How does a binder hold a surface where greasy and aromatic side chains lie beside charges and exposed backbone? Covering the nonpolar parts releases water, but any polar group buried along with them needs a new partner. That is the problem posed by this site, built mostly of strands and loops, on the epsilon chain of a bacterial ATP synthase.

Target sequence: MKLQILTPKKVVLEEEIESITAPAKDGEITVLAHHTPLFTLLKEGIVKIKHDAKETFLSIGSGYLETDGKKVYLLVSSAYHQDEIDESELTKAHEEAKKKVKEAPTDKERHEAMATLRKSLIDIKLLQKVKKTKRSI

Starting nanobody: QVQLVQSGGGLVQAGGSLRLSCAASVRDFSTYIMGWYRQAPGKQRELVADINRRSMTIYADSGKGRFTISRDNAKNTVYLQMNRLKPEDTAVYYCHAFLWRDGIRSAWGQGTQVTVSS

The predicted pose of the binder on its target:
Amino acid sequence: MKLQILTPKKVVLEEEIESITAPAKDGEITVLAHHTPLFTLLKEGIVKIKHDAKETFLSIGSGYLETDGKKVYLLVSSAYHQDEIDESELTKAHEEAKKKVKEAPTDKERHEAMATLRKSLIDIKLLQKVKKTKRSI
Amino acid sequence: QVQLVQSGGGLVQAGGSLRLSCAASVRDFSTYIMGWYRQAPGKQRELVADINRRSMTIYADSGKGRFTISRDNAKNTVYLQMNRLKPEDTAVYYCHAFLWRDGIRSAWGQGTQVTVSS
Repeated sequence: MKLQILTPKKVVLEEEIESITAPAKDGEITVLAHHTPLFTLLKEGIVKIKHDAKETFLSIGSGYLETDGKKVYLLVSSAYHQDEIDESELTKAHEEAKKKVKEAPTDKERHEAMATLRKSLIDIKLLQKVKKTKRSI
Repeated sequence: QVQLVQSGGGLVQAGGSLRLSCAASVRDFSTYIMGWYRQAPGKQRELVADINRRSMTIYADSGKGRFTISRDNAKNTVYLQMNRLKPEDTAVYYCHAFLWRDGIRSAWGQGTQVTVSS
């Protein structure tokens, strides 16, 4: 099954895969080869890809999933591959997001800062999954 | 650049119907995900419906069974048919285009007011 993951800037990933597990609006979904045609909303979260008995993880922003059973497209606002992890950058971004929520002067700015904080927690969760995988090898 | 020009809308009695139209000035219109969103005063913009390049659809619960999104790729136009309108459907309605060719881009129409009187 051919997968493409796209963001506004680039094609992030293009691979043959066995399955993809993604955070759909109403819960986590897994798409295998020969899945019935599907068009659904994605929320931000962790994507898991299986290929050759290996698992690969990405963090994504919101978007869409489209499939005809032969090809799968993830059209997302952002995607951060496990190989792009920089632990110090993620930790710094997380601490800055916490500070912005604490210091937000209005409810609007607090709401925006909370969204940024939520995304940073997803990215940290990705880091933890990669650390666990590398320790097992 | 994508330009979206909306038409339709206006004032209608509860239980009535309206059809919104959105014409896109683009090549390859058939490759876009098209959609309709709405925003009531003091509320966040919310999804009403999306339609992909295969004419597969997503509907928000609020209009499900009453609203129908469709596209005419020959005319570069997307439609929203709204039936059995309720006062709660009163909002500014926005056409949305989502392009992933050459990177993902989005564009919004100018908005049209829909007012449903009781």

Every structure and binding outcome here is a computer prediction rather than a measurement. Numbering runs sequentially along each chain, without an antibody scheme. Each variant is built on and compared with the baseline, the best design so far.

## Variant 1: two CDR3 positions

Problem: Is the W100R/D102G variant a weaker or stronger predicted partner for the target?

Solution: Weaker, it appears. The binder's Trp100 rests on the target's Leu6 and Leu75, while its Asp102 has no lasting contact. Losing the large ring may be costly in this setting, but the variant cannot be placed reliably enough to tell.

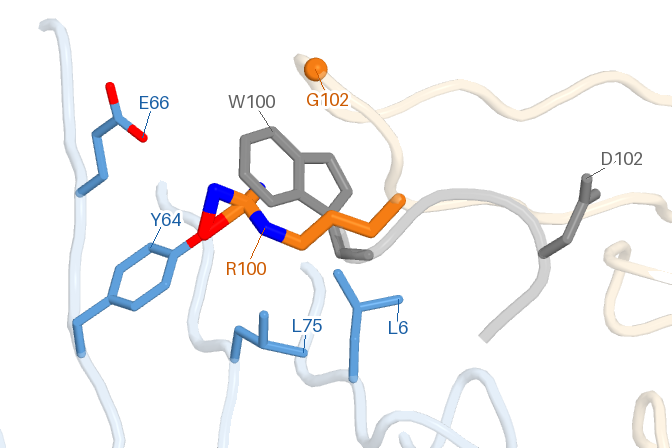
W100R/D102G near the target's Leu6, Tyr64, Glu66 and Leu75, with old side chains gray, new ones orange and target residues blue. Here and below, any dashes link polar atoms that lie close in one sampled model; the text goes by what most predictions agree on, which may be fewer bonds.

## Variant 2: CDR2 with CDR3

Problem: Is predicted binding worse or better with M56Q/W100R/D102G?

Solution: Worse. The added change replaces the binder's Met56, which lies against the target's Pro37, Leu38 and Phe39, with a polar amide. Again the pose is uncertain, so we cannot judge glutamine itself.

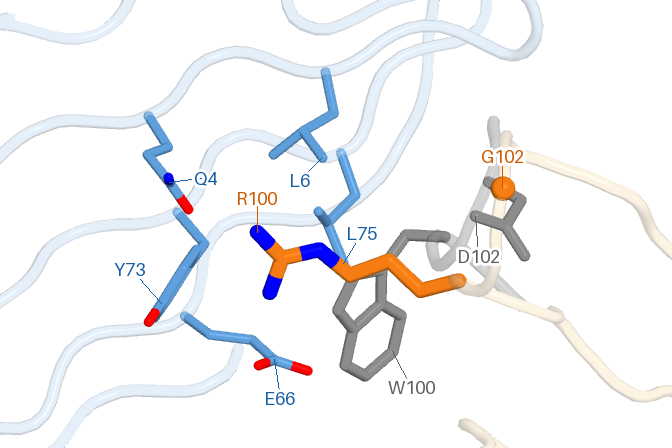
W100R/D102G near the target's Leu6, Glu66, Tyr73 and Leu75, with the variant overlaid on the earlier pose.

## Variant 3: positions 50, 56 and 102

Problem: Weaker or stronger in the prediction: the binder with D50M/M56Q/D102G?

Solution: Stronger, and all three changes enter the baseline. In CDR2, Met50 gives up aspartate's hydrogen bond to the target's Tyr64 but still packs against that ring and Phe39. A flexible, uncharged chain plausibly suits these aromatics better than a carboxylate. The binder's Gln56 leaves the target's Leu38, keeps Pro37 and Phe39, and hydrogen-bonds to the Pro37 backbone. Gly102 makes no stable contact.

Elsewhere, the binder's Asn52 gains a hydrogen bond to the target's Glu66, and framework Asp61 a salt bridge to Lys25. The binder's Trp100 trades the target's Leu75 for Val11, and Ile33 loses Phe39. No single change can claim the credit.

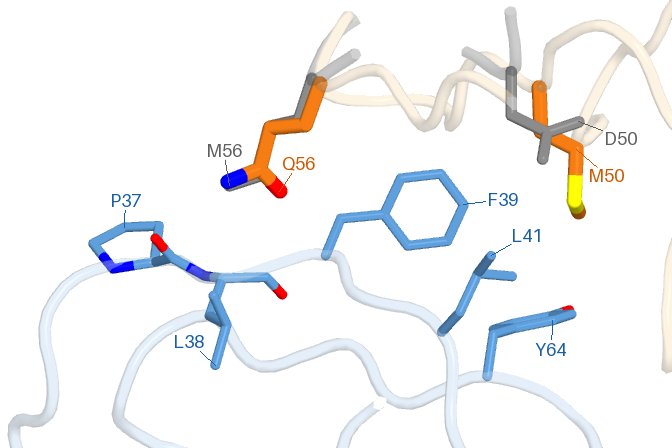
M56Q/D50M beside the target's Pro37, Leu38, Phe39 and Tyr64.

## Variant 4: an amide in CDR2

Problem: Is N52V bad news for predicted binding?

Solution: Yes, it suffers badly, and no dependable pose emerges. The binder's Asn52 both touches the target's Phe39 and hydrogen-bonds to Glu66. Valine is similar in size but branched and unable to donate that bond, so the small amide appears important.

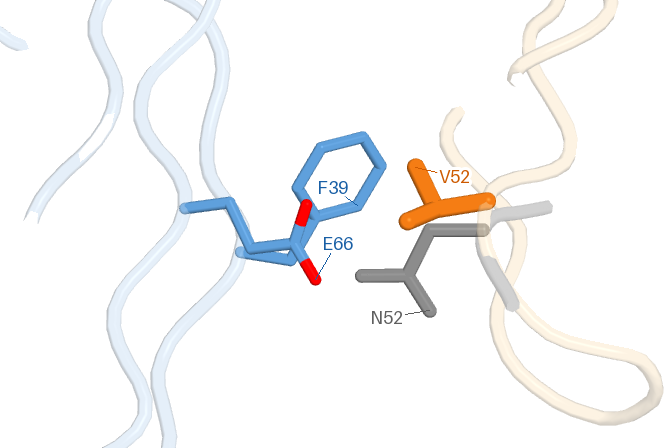
N52V beside the target's Phe39 and Glu66.

## Variant 5: the CDR3 aromatics

Problem: Does F98T/W100R leave the target bound more firmly than the baseline does?

Solution: Yes, more firmly in the model, and both changes are kept. The binder's Phe98 packs against the target's Leu75, whereas Thr98 only grazes Leu75 and Tyr64. Trp100 contacts the target's Leu6, Lys10, Val11 and Thr7 backbone. Arg100 instead lies along Leu6, Tyr73 and Leu75 and forms a salt bridge with Glu66, using both its hydrocarbon stem and its charged tip.

The binder's Ile104 also gains packing on the target's Leu6 and Thr7, and a backbone-to-backbone hydrogen bond with Thr7. Why does arginine fare differently now? The smaller residue at 98 may make room, though CDR2 has also changed since the earlier attempts.

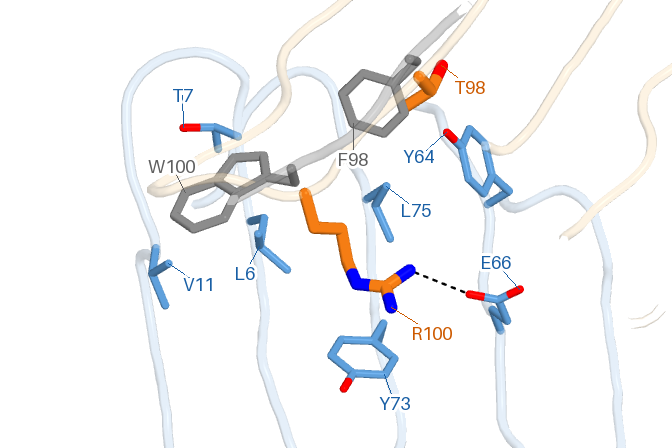
W100R/F98T among the target's Leu6, Thr7, Glu66, Tyr73 and Leu75.

## Variant 6: charges along CDR3

Problem: Would passing over R100V/G102D/I104E mean missing a better binder?

Solution: No, predicted binding declines sharply. The binder's Val100 keeps only the target's Tyr73, losing the salt bridge. Ile104 covers the target's Leu6, Thr7, Pro8 and Leu75, but Glu104 just brushes Pro8 and loses the backbone bond. Position 102 stays marginal, and the binder's Gln56 loses its packing on the target's Pro37. Probably two anchors are weakened at once.

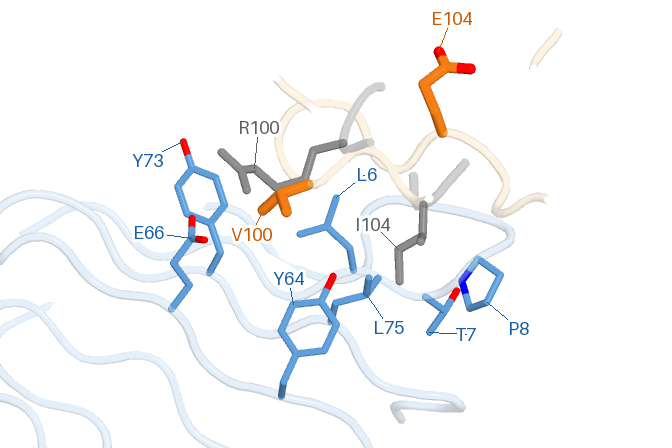
R100V/I104E near the target's Leu6, Thr7, Pro8, Glu66 and Leu75.

## Variant 7: CDR1 with CDR3

Problem: Is the M34V/R100L variant a weaker or stronger predicted partner?

Solution: Weaker, it appears. Neither residue at binder position 34 steadily touches the target. Leu100 retains the target's Tyr73 and Leu75 but loses Leu6 and the Glu66 salt bridge, and the binder's Arg105 loses its hydrogen bond to the target's Pro8 backbone. Leucine seems to do only part of arginine's job, though an indirect effect of Val34 remains possible.

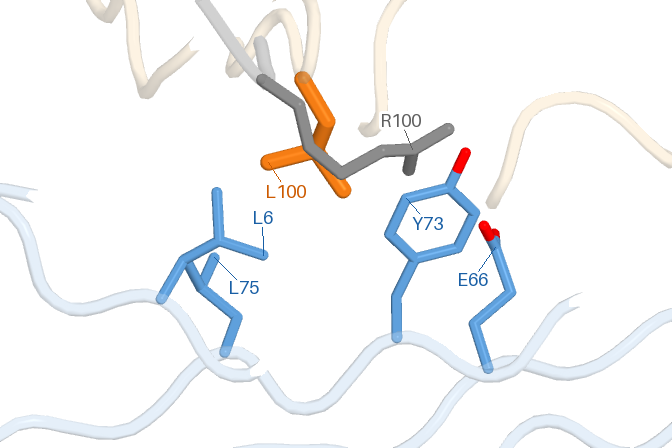
R100L beside the target's Leu6, Glu66, Tyr73 and Leu75.

## Variant 8: rings in CDR2

Problem: Is predicted binding worse or better with N52W/Q56F?

Solution: Much worse, with no trustworthy pose. Rings might seem natural partners for the target's Phe39, but these replace the binder amides that hydrogen-bond to the target's Glu66 and Pro37 backbone. Lost bonds and crowding are both plausible causes.

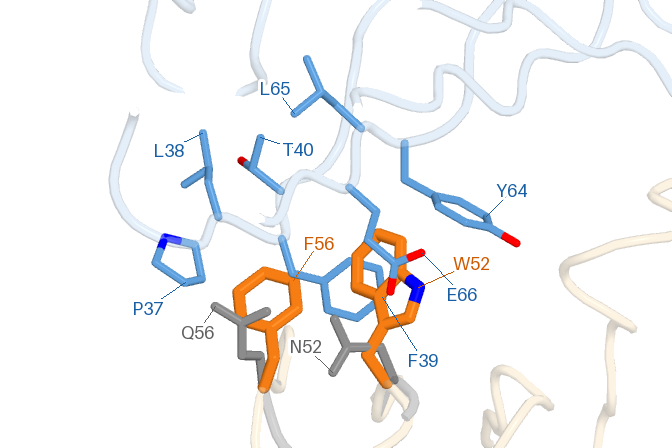
Q56F/N52W near the target's Pro37, Phe39 and Glu66, with the variant overlaid on the earlier pose.

## Variant 9: positions 98, 103 and 105

Problem: Weaker or stronger in the prediction: the binder with T98S/G103P/R105Y?

Solution: Weaker. The binder's Ser98 hydrogen-bonds to the target's Tyr64. Tyr105 spreads over the target's Leu6 and Pro8 through Val11, bonding to Pro8 through its backbone, and framework Gln44 reaches the target's His111. These gains do not explain the decline. Perhaps proline constrains the loop: the binder's Gly103 skims the target's Leu6, Thr7, Pro8, Lys10 and Val11, while Pro103 grazes only Lys9.

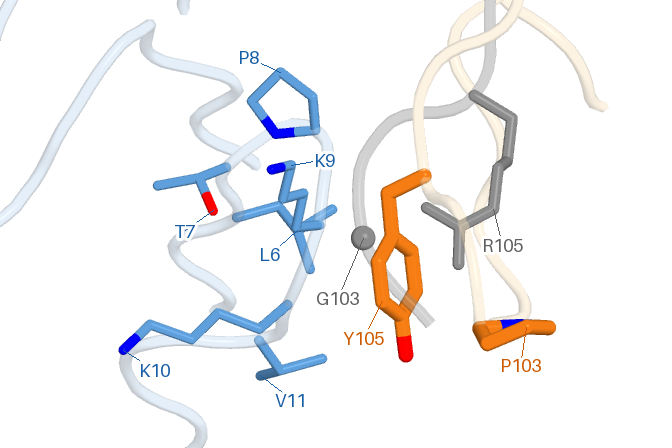
R105Y/G103P along the target's Leu6 through Val11.

## Variant 10: an acid in CDR1

Problem: Is D28T bad news for predicted binding?

Solution: No, it is roughly neutral, and the baseline stays. Neither aspartate nor threonine at binder position 28 holds a target contact, so there is probably little to gain or lose.

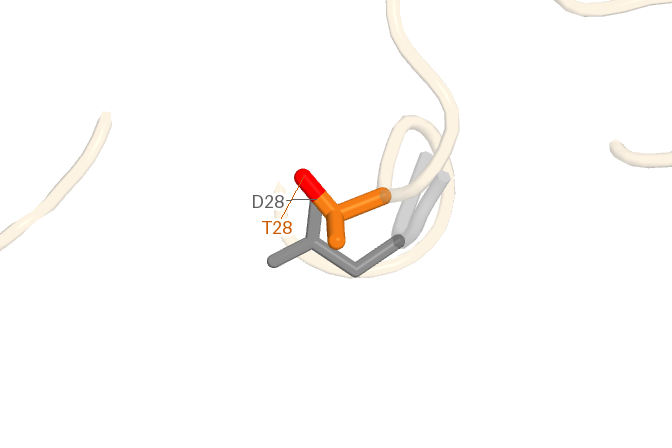
D28T, with no target residue near enough to be drawn.

## Variant 11: positions 50, 58 and 98

Problem: Does M50L/I58H/T98W leave the target bound more firmly than the baseline does?

Solution: No, far less firmly in the model, and the pose is unresolved. The binder's Met50 covers the target's Phe39 and Tyr64, and its Ile58 covers Phe39, Thr40 and Leu41. Branched leucine and polar histidine may fit this patch poorly, or Trp98 may crowd a spot where threonine hardly touches. We cannot separate these effects.

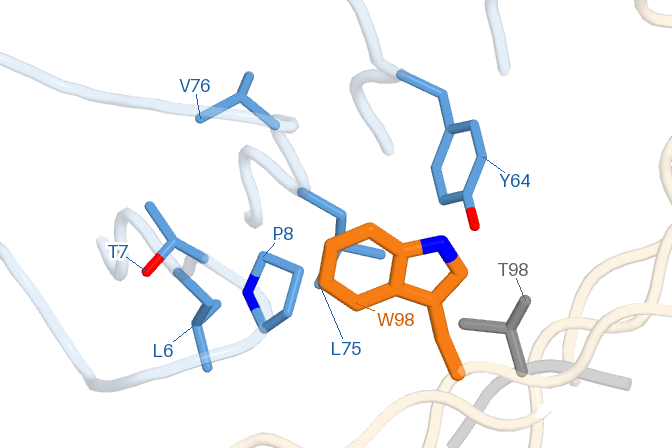
T98W near the target's Leu6, Tyr64, Leu75 and Val76.

## Variant 12: an arginine in CDR3

Problem: Would passing over R105Q mean missing a better binder?

Solution: No, it is predicted to bind about the same, and Arg105 stays. The binder's Gln105 loses the hydrogen bond to the target's Pro8 backbone without any lasting replacement. That bond seems dispensable, which makes it an unlikely cause of the decline with M34V/R100L.

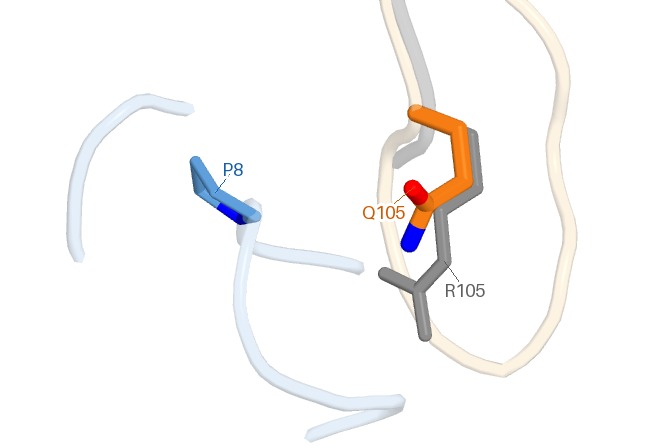
R105Q beside the target's Pro8.

## Variant 13: positions 52, 57 and 100

Problem: Is the N52R/T57S/R100K variant a weaker or stronger predicted partner?

Solution: Much weaker, it appears, with no reliable placement. Both binder residues that bond to the target's Glu66 are replaced, along with Thr57, which only brushes the target's Phe39. Arg52 may be too long, and Lys100 lacks arginine's flat, multi-donor tip. Positive charge alone seems insufficient.

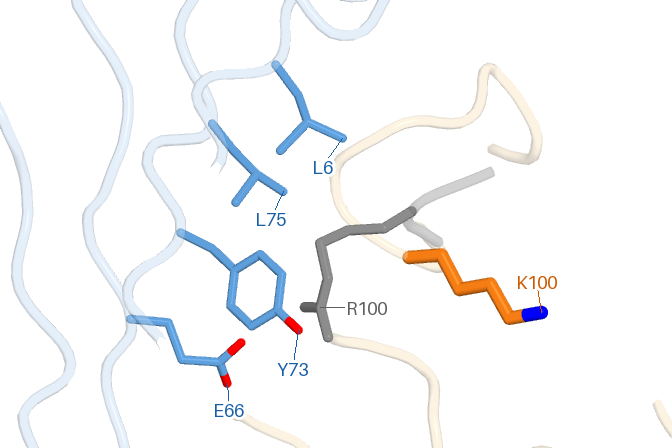
R100K near the target's Leu6, Glu66, Tyr73 and Leu75, with the variant overlaid on the earlier pose.

## Variant 14: the CDR3 tip

Problem: Is predicted binding worse or better with G102I/G103F/I104G?

Solution: Much worse. The binder's Phe103 packs against the target's Leu6 and Pro8 through Val11, but Ile102 finds no steady partner. Gly104 loses all of isoleucine's packing, and its backbone bond shifts from the target's Thr7 to Pro8. The binder's Arg100 also loses Leu6, and Arg105 its Pro8 bond. The loop apparently settles differently, and the new ring does not compensate.

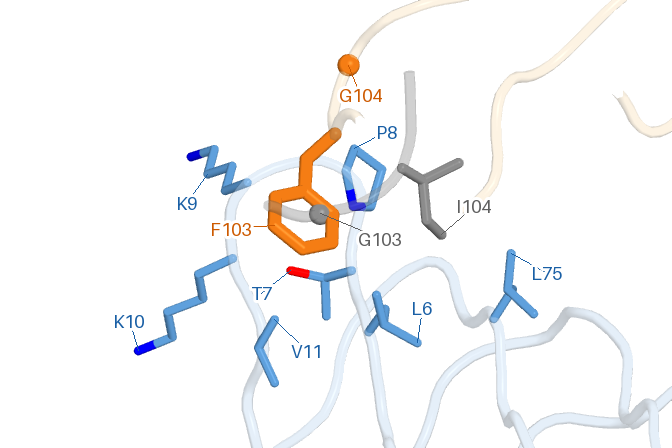
G103F/I104G along the target's Leu6 through Val11 and Leu75.

## Variant 15: a threonine in CDR2

Problem: Weaker or stronger in the prediction: the binder with T57G?

Solution: Weaker. Either residue at binder position 57 only skims the target's Phe39, so contacts offer no explanation. Glycine may loosen the backbone between the binder's Gln56 and Ile58.

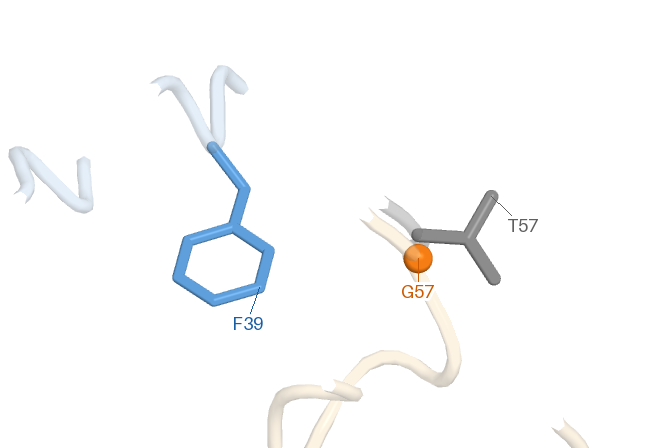
T57G beside the target's Phe39.

## Variant 16: an arginine in CDR2

Problem: Is R53S bad news for predicted binding?

Solution: No, good news: it rises, and Ser53 joins the baseline. The binder's Arg53 forms a salt bridge with the target's Glu66 in the starting design but by now hardly reaches it. Serine adds no stable contact. Perhaps it removes a redundant charge, since the binder's Arg100 already pairs with Glu66.

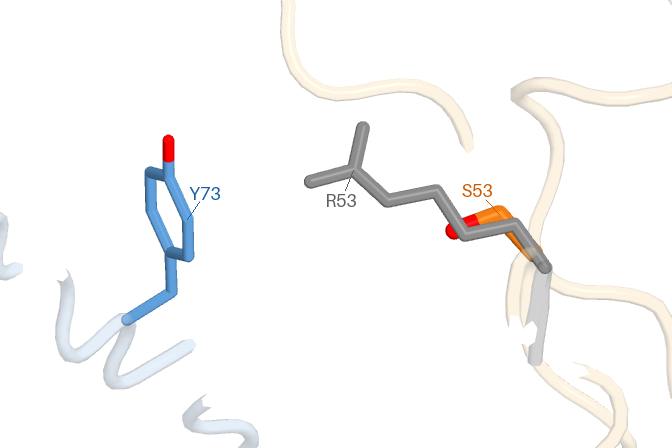
R53S with the target's Tyr73.

## What the target wants

The best design carries D50M/R53S/M56Q/F98T/W100R/D102G. It is predicted to bind far better than the start, with moderate confidence in its interface.

Final sequence: QVQLVQSGGGLVQAGGSLRLSCAASVRDFSTYIMGWYRQAPGKQRELVAMINSRSQTIYADSGKGRFTISRDNAKNTVYLQMNRLKPEDTAVYYCHATLRRGGIRSAWGQGTQVTVSS

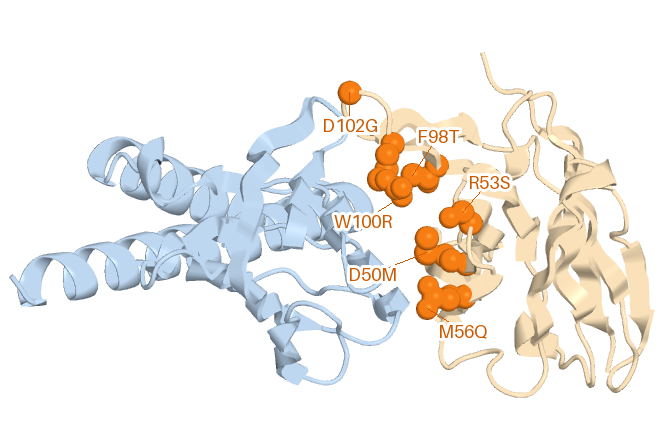
The final complex, with the target pale blue, the binder pale orange and side chains that differ from the start as orange spheres.

The predictions favor nonpolar cover for the target's Phe39, Leu41 and Tyr64, supplied by the binder's Ile33, Leu47, Met50 and Ile58. Beside that patch they favor binder amides: Asn52 for the target's Glu66 and Gln56 for its Pro37 backbone. At the edges, the binder's Asp61 pairs with the target's Lys25, and Arg54 rests against Asp68.

In CDR3, they favor Arg100, accompanied by a small Thr98, to cross the target's Leu6, Tyr73 and Leu75 and pair with Glu66. The binder's Ile104 supplies hydrophobic packing and a backbone bond to the target's Thr7, with glycines before it that probably let the loop fit.

They disfavor replacing the binder's Asn52, putting glycine at 57 and keeping arginine at 53 once Arg100 is present. Less certainly, since these changes come in groups, they disfavor shortening Arg100, replacing Ile104, or adding bulk or rigidity at 103.